Client: What chemical problem does this site on the peptidase inhibitor family I36 protein pose?

Consultant: It combines an exposed strand edge, whose backbone offers hydrogen bonds, with aromatic, aliphatic and charged side chains. A binder has to cover the greasy parts while satisfying the polar groups it takes out of water. All structures and binding effects here come from computation rather than measurement.

Client: The target is: MRRITRSAAALAVATAALAAVNTGSAQANDRPVYGCPGGAACIYPQNADIHTSTPTNIYYSYGAHNLSNQLGNHYVLNNQYGGANATVQLCTGYNGVNCTITIKLNEFGNYNLTPINSIVLNRP

My starting design, a 66-residue minibinder, is: LEVDFASLSPSERAEAAERIKREYRPGRYVFIRGPRSDPELTAAFYEFIERLEASGVDGIFIERLQ

Structure prediction before any mutation:
């Protein structure tokens, strides 16, 4: 458990912090980043600057989420809770099949989503 | 607080790390743009991140370039 967030957080967001309890820095991911809520993975509008836009797709639950109408370049941000194994994957198949891109916790990038048909939130 | 790691020389990276440590406060986010895919530069980049985290900098978000 990362102890730094104990004193700074003071906030009793027990479910978010306890979901990541004793395994990582829950405090770092309990606030929005570029409008992506804490605990979520987010997709941003096509060709939009992440600094000036807000997510169009917000995902909280682990597992695969099928995508539609996600063409061209989109920022994708991993603001999930948990440690290093809380990754996000972009998969060319539906239902998390054939994943070609992995986005680590607290990372984001601008990805071509045209070949992508699902996003997977992995349990840490 | 925003830093572009790939635009920095090795000495500038050390200076940036000291600036980040000096200016960081709990609850403040640090945004760092990483390098394009290159194994040596990527390894140096994540060592830079790990050292910041070890010094108590929390809330680092990383943009990865393709």
């Amino acid at each position: 458990m990362r102890r730094i967030t104990r004193s700074a957080a003071a906030l009793a967001v027990a479910t978010a912090a306890l979901a990541a309890v004793n395994t990582g820095s829950a405090q770092a991911n309990d606030r929005p980043v570029y409008g992506c809520p804490g605990g979520a993975a987010c997709i941003y509008p096509q060709n939009a600057d992440i600094h000036t836009s807000t997510p169009t797709n917000i995902y909280y639950s682990y597992g695969a989420h099928n995508l539609s109408n996600q063409l061209g370049n989109h920022y994708v941000l991993n603001n999930q809770y948990g440690g290093a194994n809380a990754t996000v994957q972009l998969c060319t198949g539906y239902n998390g099949v054939n994943c070609t891109i992995t986005i680590k916790l607290n990372e984001f990038g601008n990805y071509n989503l045209t070949p992508i048909n699902s996003i997977v939130l992995n349990r840490p | 607080l925003e830093v572009d790691f790939a635009s920095l020389s090795p000495s500038e990276r050390a200076e940036a790390a000291e600036r980040i440590k000096r200016e960081y406060r709990p609850g403040r986010y640090v945004f760092i743009r990483g390098p394009r895919s290159d194994p040596e530069l990527t390894a140096a980049f994540y060592e830079f991140i790990e050292r910041l985290e070890a010094s108590g900098v929390d809330g680092i978000f990383i943009e990865r370039l393709q």

How do they meet?

Consultant: The binder's second strand pairs with the target backbone at Asn106 and Phe108, and binder Tyr46 hydrogen-bonds to target Glu107. We compare each mutant with the reference, the best design so far, beginning with this one.

Client: Binder Phe31, on the first strand, rests against target Val33 and Tyr34. Which way does binding move with phenylalanine 31 to arginine?

Consultant: Downward, in the prediction. Arginine hydrogen-bonds to target Tyr34 and His51 and reaches Phe108, but it leaves Val33, the binder shifts, and its Tyr29 loses a bond to the target's Arg31 backbone. The new polar contacts apparently do not repay that disruption.

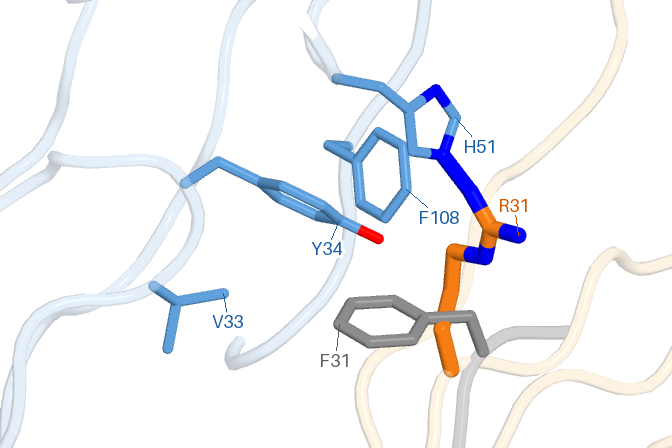
Phenylalanine 31 to arginine near target Val33, Tyr34, His51 and Phe108, with the old side chain gray, the new one orange and target residues blue. In every panel, a dashed line is a polar contact in that particular model; the text follows the consensus of the predictions, so the two can differ.

Client: Does affinity improve with phenylalanine 31 to methionine plus glutamate 63 to lysine? Binder Glu63, on the second strand, hydrogen-bonds to target Tyr75 and lies against Phe108.

Consultant: No, predicted affinity drops sharply, and no reliable binding arrangement emerges. Losing the ring or reversing the charge could each be responsible.

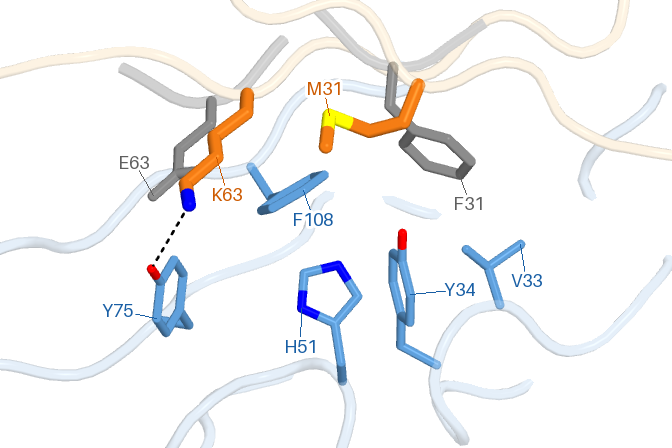
Phenylalanine 31 to methionine and glutamate 63 to lysine, with target Val33, Tyr34, Tyr75 and Phe108.

Client: Binder Ile62 and Arg64 make the backbone pairing, and both lean on target Glu107. What should I expect from isoleucine 62 to threonine with arginine 64 to phenylalanine?

Consultant: They are expected to diminish binding greatly. The backbone bonds survive, but neither new side chain touches Glu107. Lost packing and the removal of a positive charge beside that acid are plausible causes, though the substitutions cannot be judged separately.

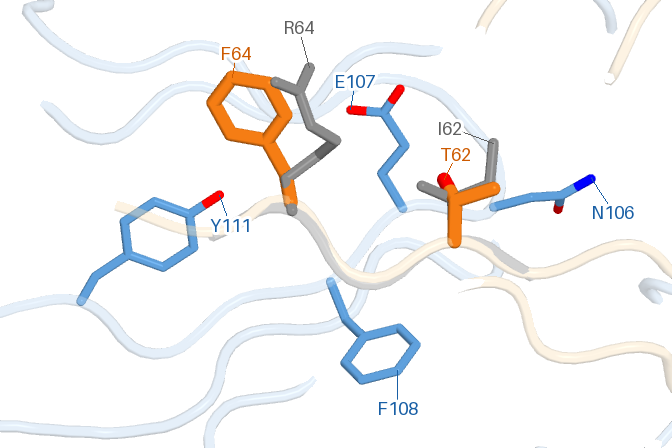
Isoleucine 62 to threonine and arginine 64 to phenylalanine, with target Asn106, Glu107, Phe108 and Tyr111.

Client: On the second strand, binder Phe61 contacts target Val33, Leu77, Asn79 and Asn106. Is phenylalanine 61 to leucine an upgrade?

Consultant: More of a sidegrade, as modelled. Leucine touches target Val33, Tyr34 and Phe108. Binder Phe31 trades Val33 and Tyr34 for Phe108, and binder Tyr29 loses its bond to the target backbone. The hydrophobic side chains seem able to share out this surface differently at little cost.

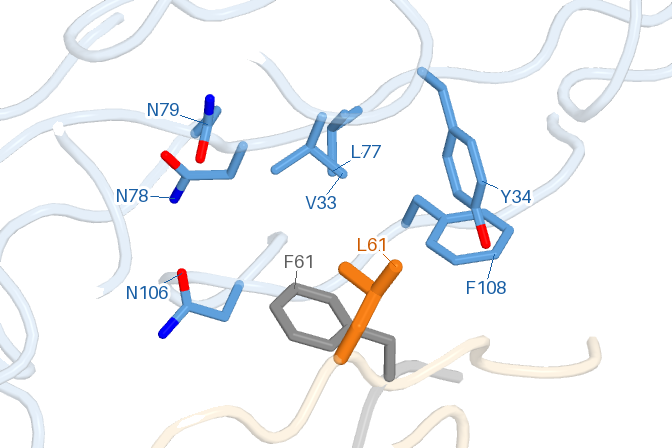
Phenylalanine 61 to leucine, with target Val33, Tyr34, Leu77, Asn79, Asn106 and Phe108.

Client: Binder Glu2, in a loop, only grazes target Tyr34 and His51. Is glutamate 2 to isoleucine stronger, weaker or unchanged?

Consultant: Essentially unchanged, by prediction. Isoleucine finds no lasting contact, the binder shifts, and its Tyr29 again loses that hydrogen bond. The glutamate's faint contacts probably contribute little.

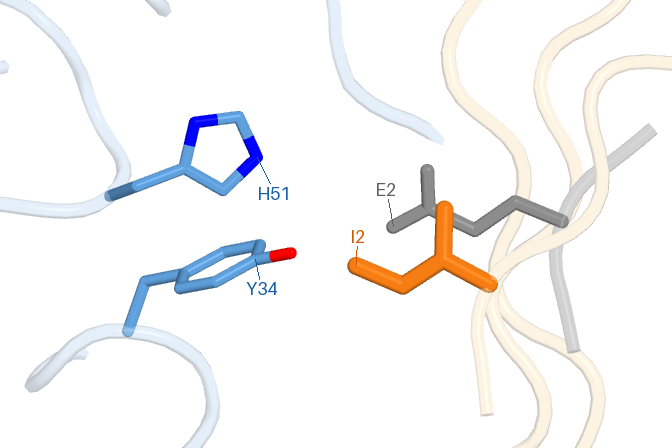
Glutamate 2 to isoleucine, with target Tyr34 and His51.

Client: Next are glutamate 63 to leucine, at the contact with target Tyr75 and Phe108, and glutamine 66 to aspartate, where the binder's last residue meets target Tyr111. Which direction?

Consultant: Steeply downward for computed binding. Leucine keeps Phe108 but cannot hydrogen-bond to Tyr75, and aspartate lets go of Tyr111. Binder Phe31 picks up Phe108, apparently too little to offset one or both losses.

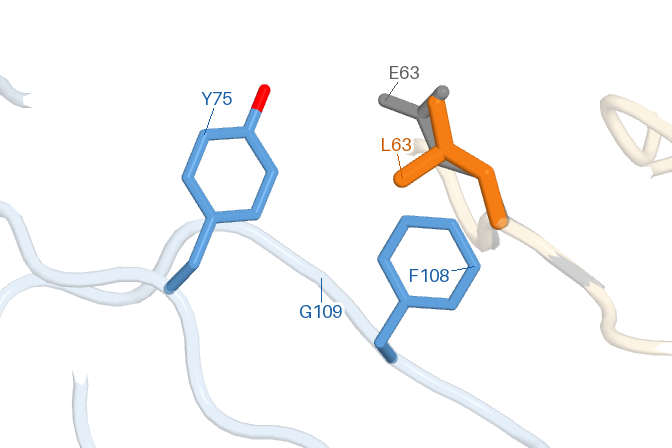
Glutamate 63 to leucine, with the old binder laid onto the new pose beside target Tyr75, Phe108 and Gly109.

Client: Binder loop residue Asp58 brushes target Ser25 and Ala28, while Phe61 covers the patch around target Val33 and Leu77. Does aspartate 58 to lysine with phenylalanine 61 to alanine improve affinity?

Consultant: No, modelled affinity falls a long way. Lysine has no consistent partner, alanine scarcely reaches target Val33 and Asn106, and the binder moves. I suspect a methyl group is too small for this patch, but the charge reversal may contribute.

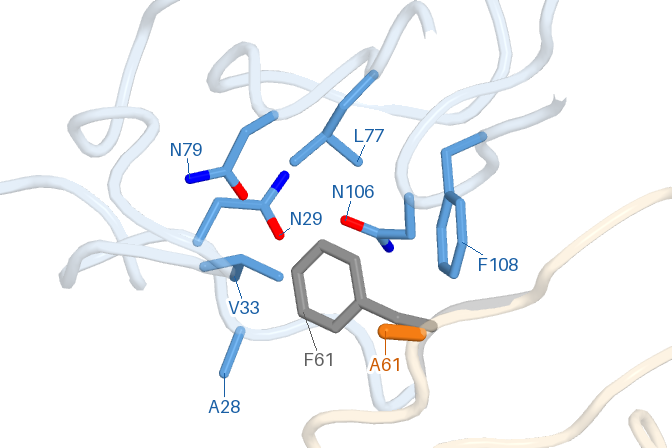
Phenylalanine 61 to alanine, with target Val33, Leu77, Asn79, Asn106 and Phe108.

Client: Binder Tyr29, in a loop, lies against target Arg31 and Val33 and bonds to the Arg31 backbone. Ile60, on the binder's second strand, skims target Asn106. What about tyrosine 29 to tryptophan with isoleucine 60 to glutamate?

Consultant: Expect much poorer binding, with no dependable placement on the target. The larger ring may fit badly, or a charge replacing isoleucine may unsettle the binder's strand.

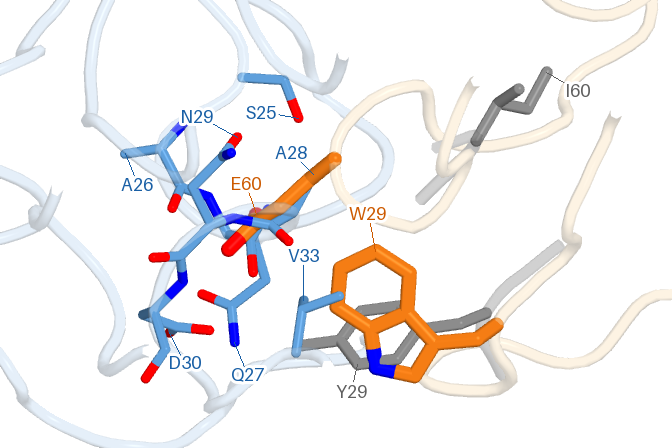
Tyrosine 29 to tryptophan and isoleucine 60 to glutamate, laid onto the earlier design's pose near target Gln27, Ala28, Asn29 and Val33.

Client: Is glutamate 63 to glutamine, alone at the contact with target Tyr75 and Phe108, an upgrade?

Consultant: No, a predicted downgrade. Glutamine stays against Phe108 but loses the Tyr75 hydrogen bond. The two side chains are nearly the same shape, so the carboxylate, a better acceptor for a tyrosine hydroxyl, probably matters.

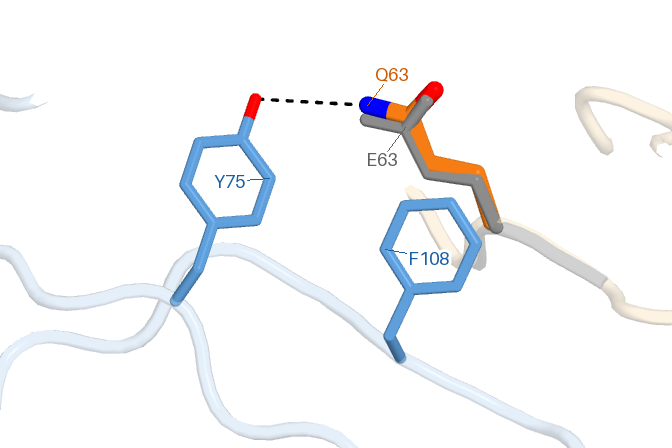
Glutamate 63 to glutamine, with target Tyr75 and Phe108.

Client: Binder Glu53, on the second helix, has no regular target contact, and Phe61 sits on target Val33, Leu77, Asn79 and Asn106. How would you classify glutamate 53 to arginine with phenylalanine 61 to tryptophan?

Consultant: As a stronger binder in the prediction, so this mutant becomes the reference, carrying both substitutions. Tryptophan keeps those contacts and adds target Asn78, Glu107 and Phe108, although binder Tyr29 loses its bond to the Arg31 backbone. Wider coverage could explain the gain, but Arg53, while still clear of the target, might help through charge or helix stability.

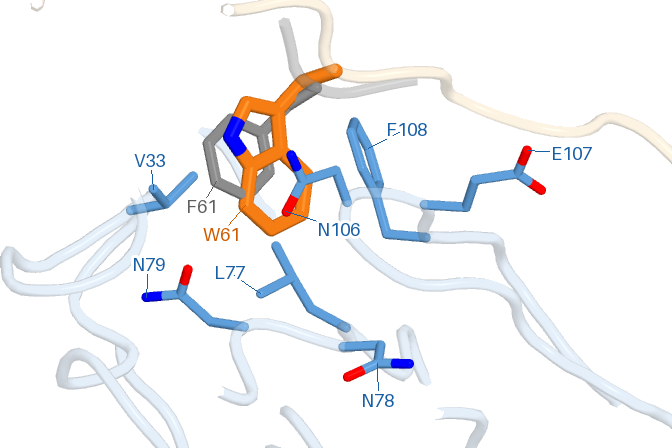
Phenylalanine 61 to tryptophan, with target Val33, Leu77, Asn78, Asn79, Asn106, Glu107 and Phe108.

Client: With binder Trp61 spanning that patch, where does tryptophan 61 to aspartate take binding?

Consultant: Far downward, as computed, and the complex has no trustworthy arrangement. A short, charged side chain is probably costly to bury among target Val33, Leu77 and Phe108, and target Glu107 may repel it.

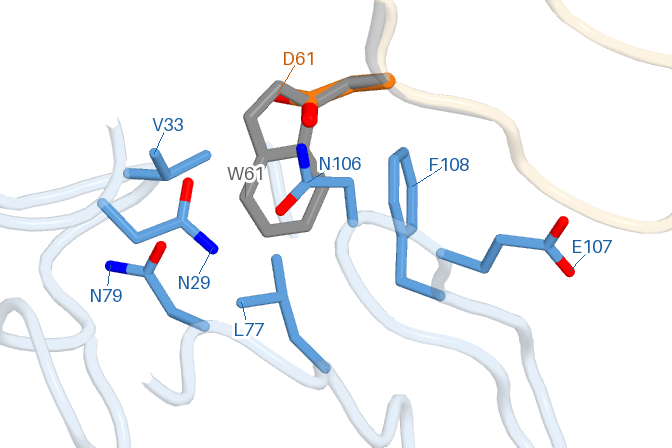
Tryptophan 61 to aspartate, laid onto the earlier design's pose near target Val33, Leu77, Glu107 and Phe108.

Client: Binder Glu63 still meets target Tyr75 and Phe108. Does glutamate 63 to arginine raise affinity?

Consultant: No, predicted affinity drops. Yet arginine hydrogen-bonds to Tyr75 and packs against both rings. A bond to Tyr75 therefore seems insufficient in itself, and the position may prefer a negative charge, which would also fit the glutamine, leucine and lysine mutants.

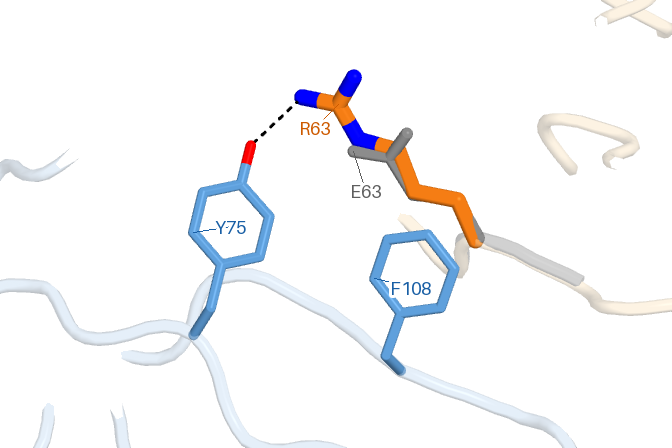
Glutamate 63 to arginine, with target Tyr75 and Phe108.

Client: What is the expected effect of glutamate 2 to aspartate, shortening the binder side chain that grazes target Tyr34 and His51?

Consultant: It is expected to enhance binding, and Asp2 joins Arg53 and Trp61 in the new reference. Like isoleucine there, aspartate makes no persistent target contact, so the contacts do not explain the gain.

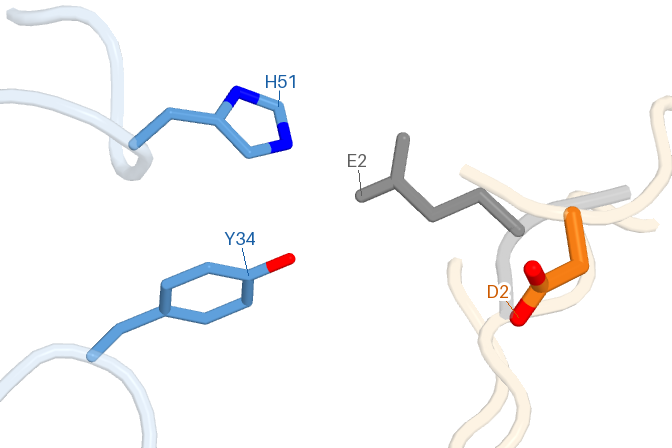
Glutamate 2 to aspartate, with target Tyr34 and His51.

Client: In this reference, binder Tyr29 hydrogen-bonds to target Arg31 and rests on it and Val33, while binder Ile60 skims target Asn106. Is tyrosine 29 to histidine with isoleucine 60 to methionine an upgrade?

Consultant: A downgrade, the prediction says. Histidine bonds to the target's Ala28 backbone and touches Arg31 but leaves Val33, and methionine remains marginal. Binder Trp61 exchanges target Glu107 and Phe108 for Asn29, while binder Arg64 picks up Glu107. The smaller ring may seat the loop less well, though methionine could share the blame.

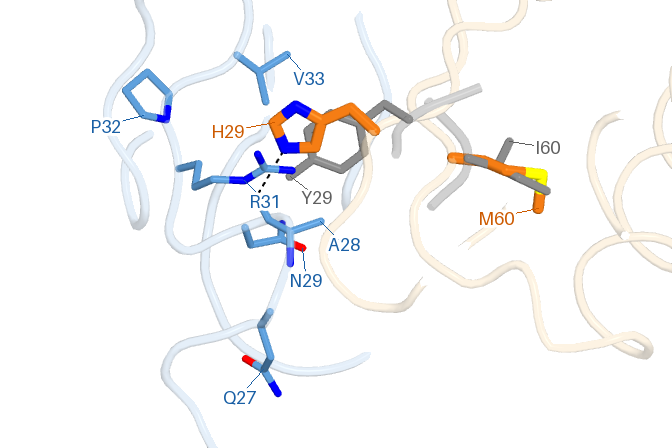
Tyrosine 29 to histidine and isoleucine 60 to methionine, with target Ala28, Asn29, Arg31 and Val33.

Client: Tyrosine 29 to glycine removes the side chain lying on target Arg31 and Val33. Stronger, weaker or no change?

Consultant: Much weaker, as modelled. Glycine holds no steady contact, and binder Arg64 gaining target Glu107 does not compensate. Since other mutants tolerate losing the tyrosine's bond to the target backbone, the missing ring is the likelier cause, perhaps along with a floppier loop.

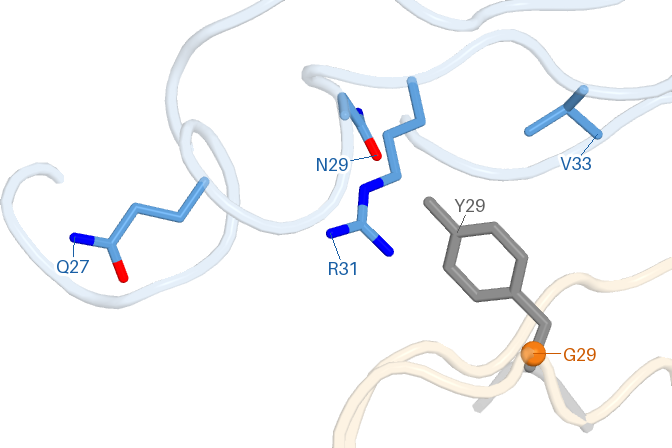
Tyrosine 29 to glycine, with target Gln27, Asn29, Arg31 and Val33.

Client: Binder Trp61 reaches from target Val33 and Leu77 across to Phe108. Which way does tryptophan 61 to glutamine move binding?

Consultant: Neither way appreciably, by prediction, so the reference keeps tryptophan. Glutamine touches only target Val33 and Asn106, but hydrogen-bonds to Asn106. That bond may replace the lost packing, suggesting that a neutral amide can serve here as well as a large ring.

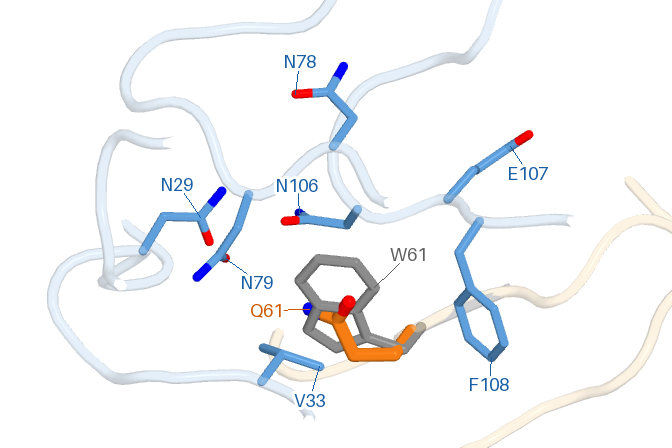
Tryptophan 61 to glutamine, with target Val33, Asn78, Asn79, Asn106, Glu107 and Phe108.

Client: Which design is best overall?

Consultant: The one carrying glutamate 2 to aspartate, glutamate 53 to arginine and phenylalanine 61 to tryptophan. It is predicted to bind far better than the start, with a confidently modelled interface.

Its sequence is: LDVDFASLSPSERAEAAERIKREYRPGRYVFIRGPRSDPELTAAFYEFIERLRASGVDGIWIERLQ

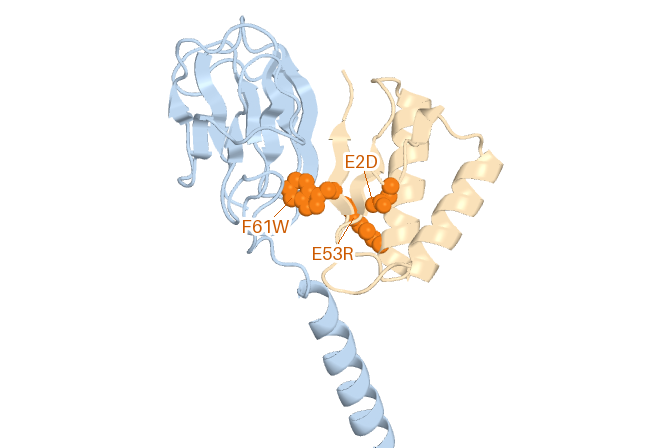
The whole final complex, with the target pale blue, the binder pale orange and side chains that differ from the start as orange spheres.

Client: What does this target want from a binder?

Consultant: The predictions favor a strand paired with target Asn106 and Phe108 through binder Ile62 and Arg64, with Ile62 and Tyr46 attending to target Glu107. Backbone pairing alone appears insufficient. They favor glutamate at binder position 63, facing target Tyr75, and aromatic rings at 29 and 31: tyrosine on target Arg31 and Val33, and phenylalanine on Val33 and Tyr34.

Binder position 61 seems to need an uncharged side chain with some reach, either tryptophan covering the patch or glutamine bonding to target Asn106, and leucine does about as well as phenylalanine. Aspartate is favored at binder position 2, for unclear reasons.

The predictions argue against aspartate at 61, glycine at 29, arginine at 31, and glutamine or arginine at 63. Alanine at 61 and giving up the Gln66 contact with target Tyr111 are also suspect, though each appears only alongside another substitution.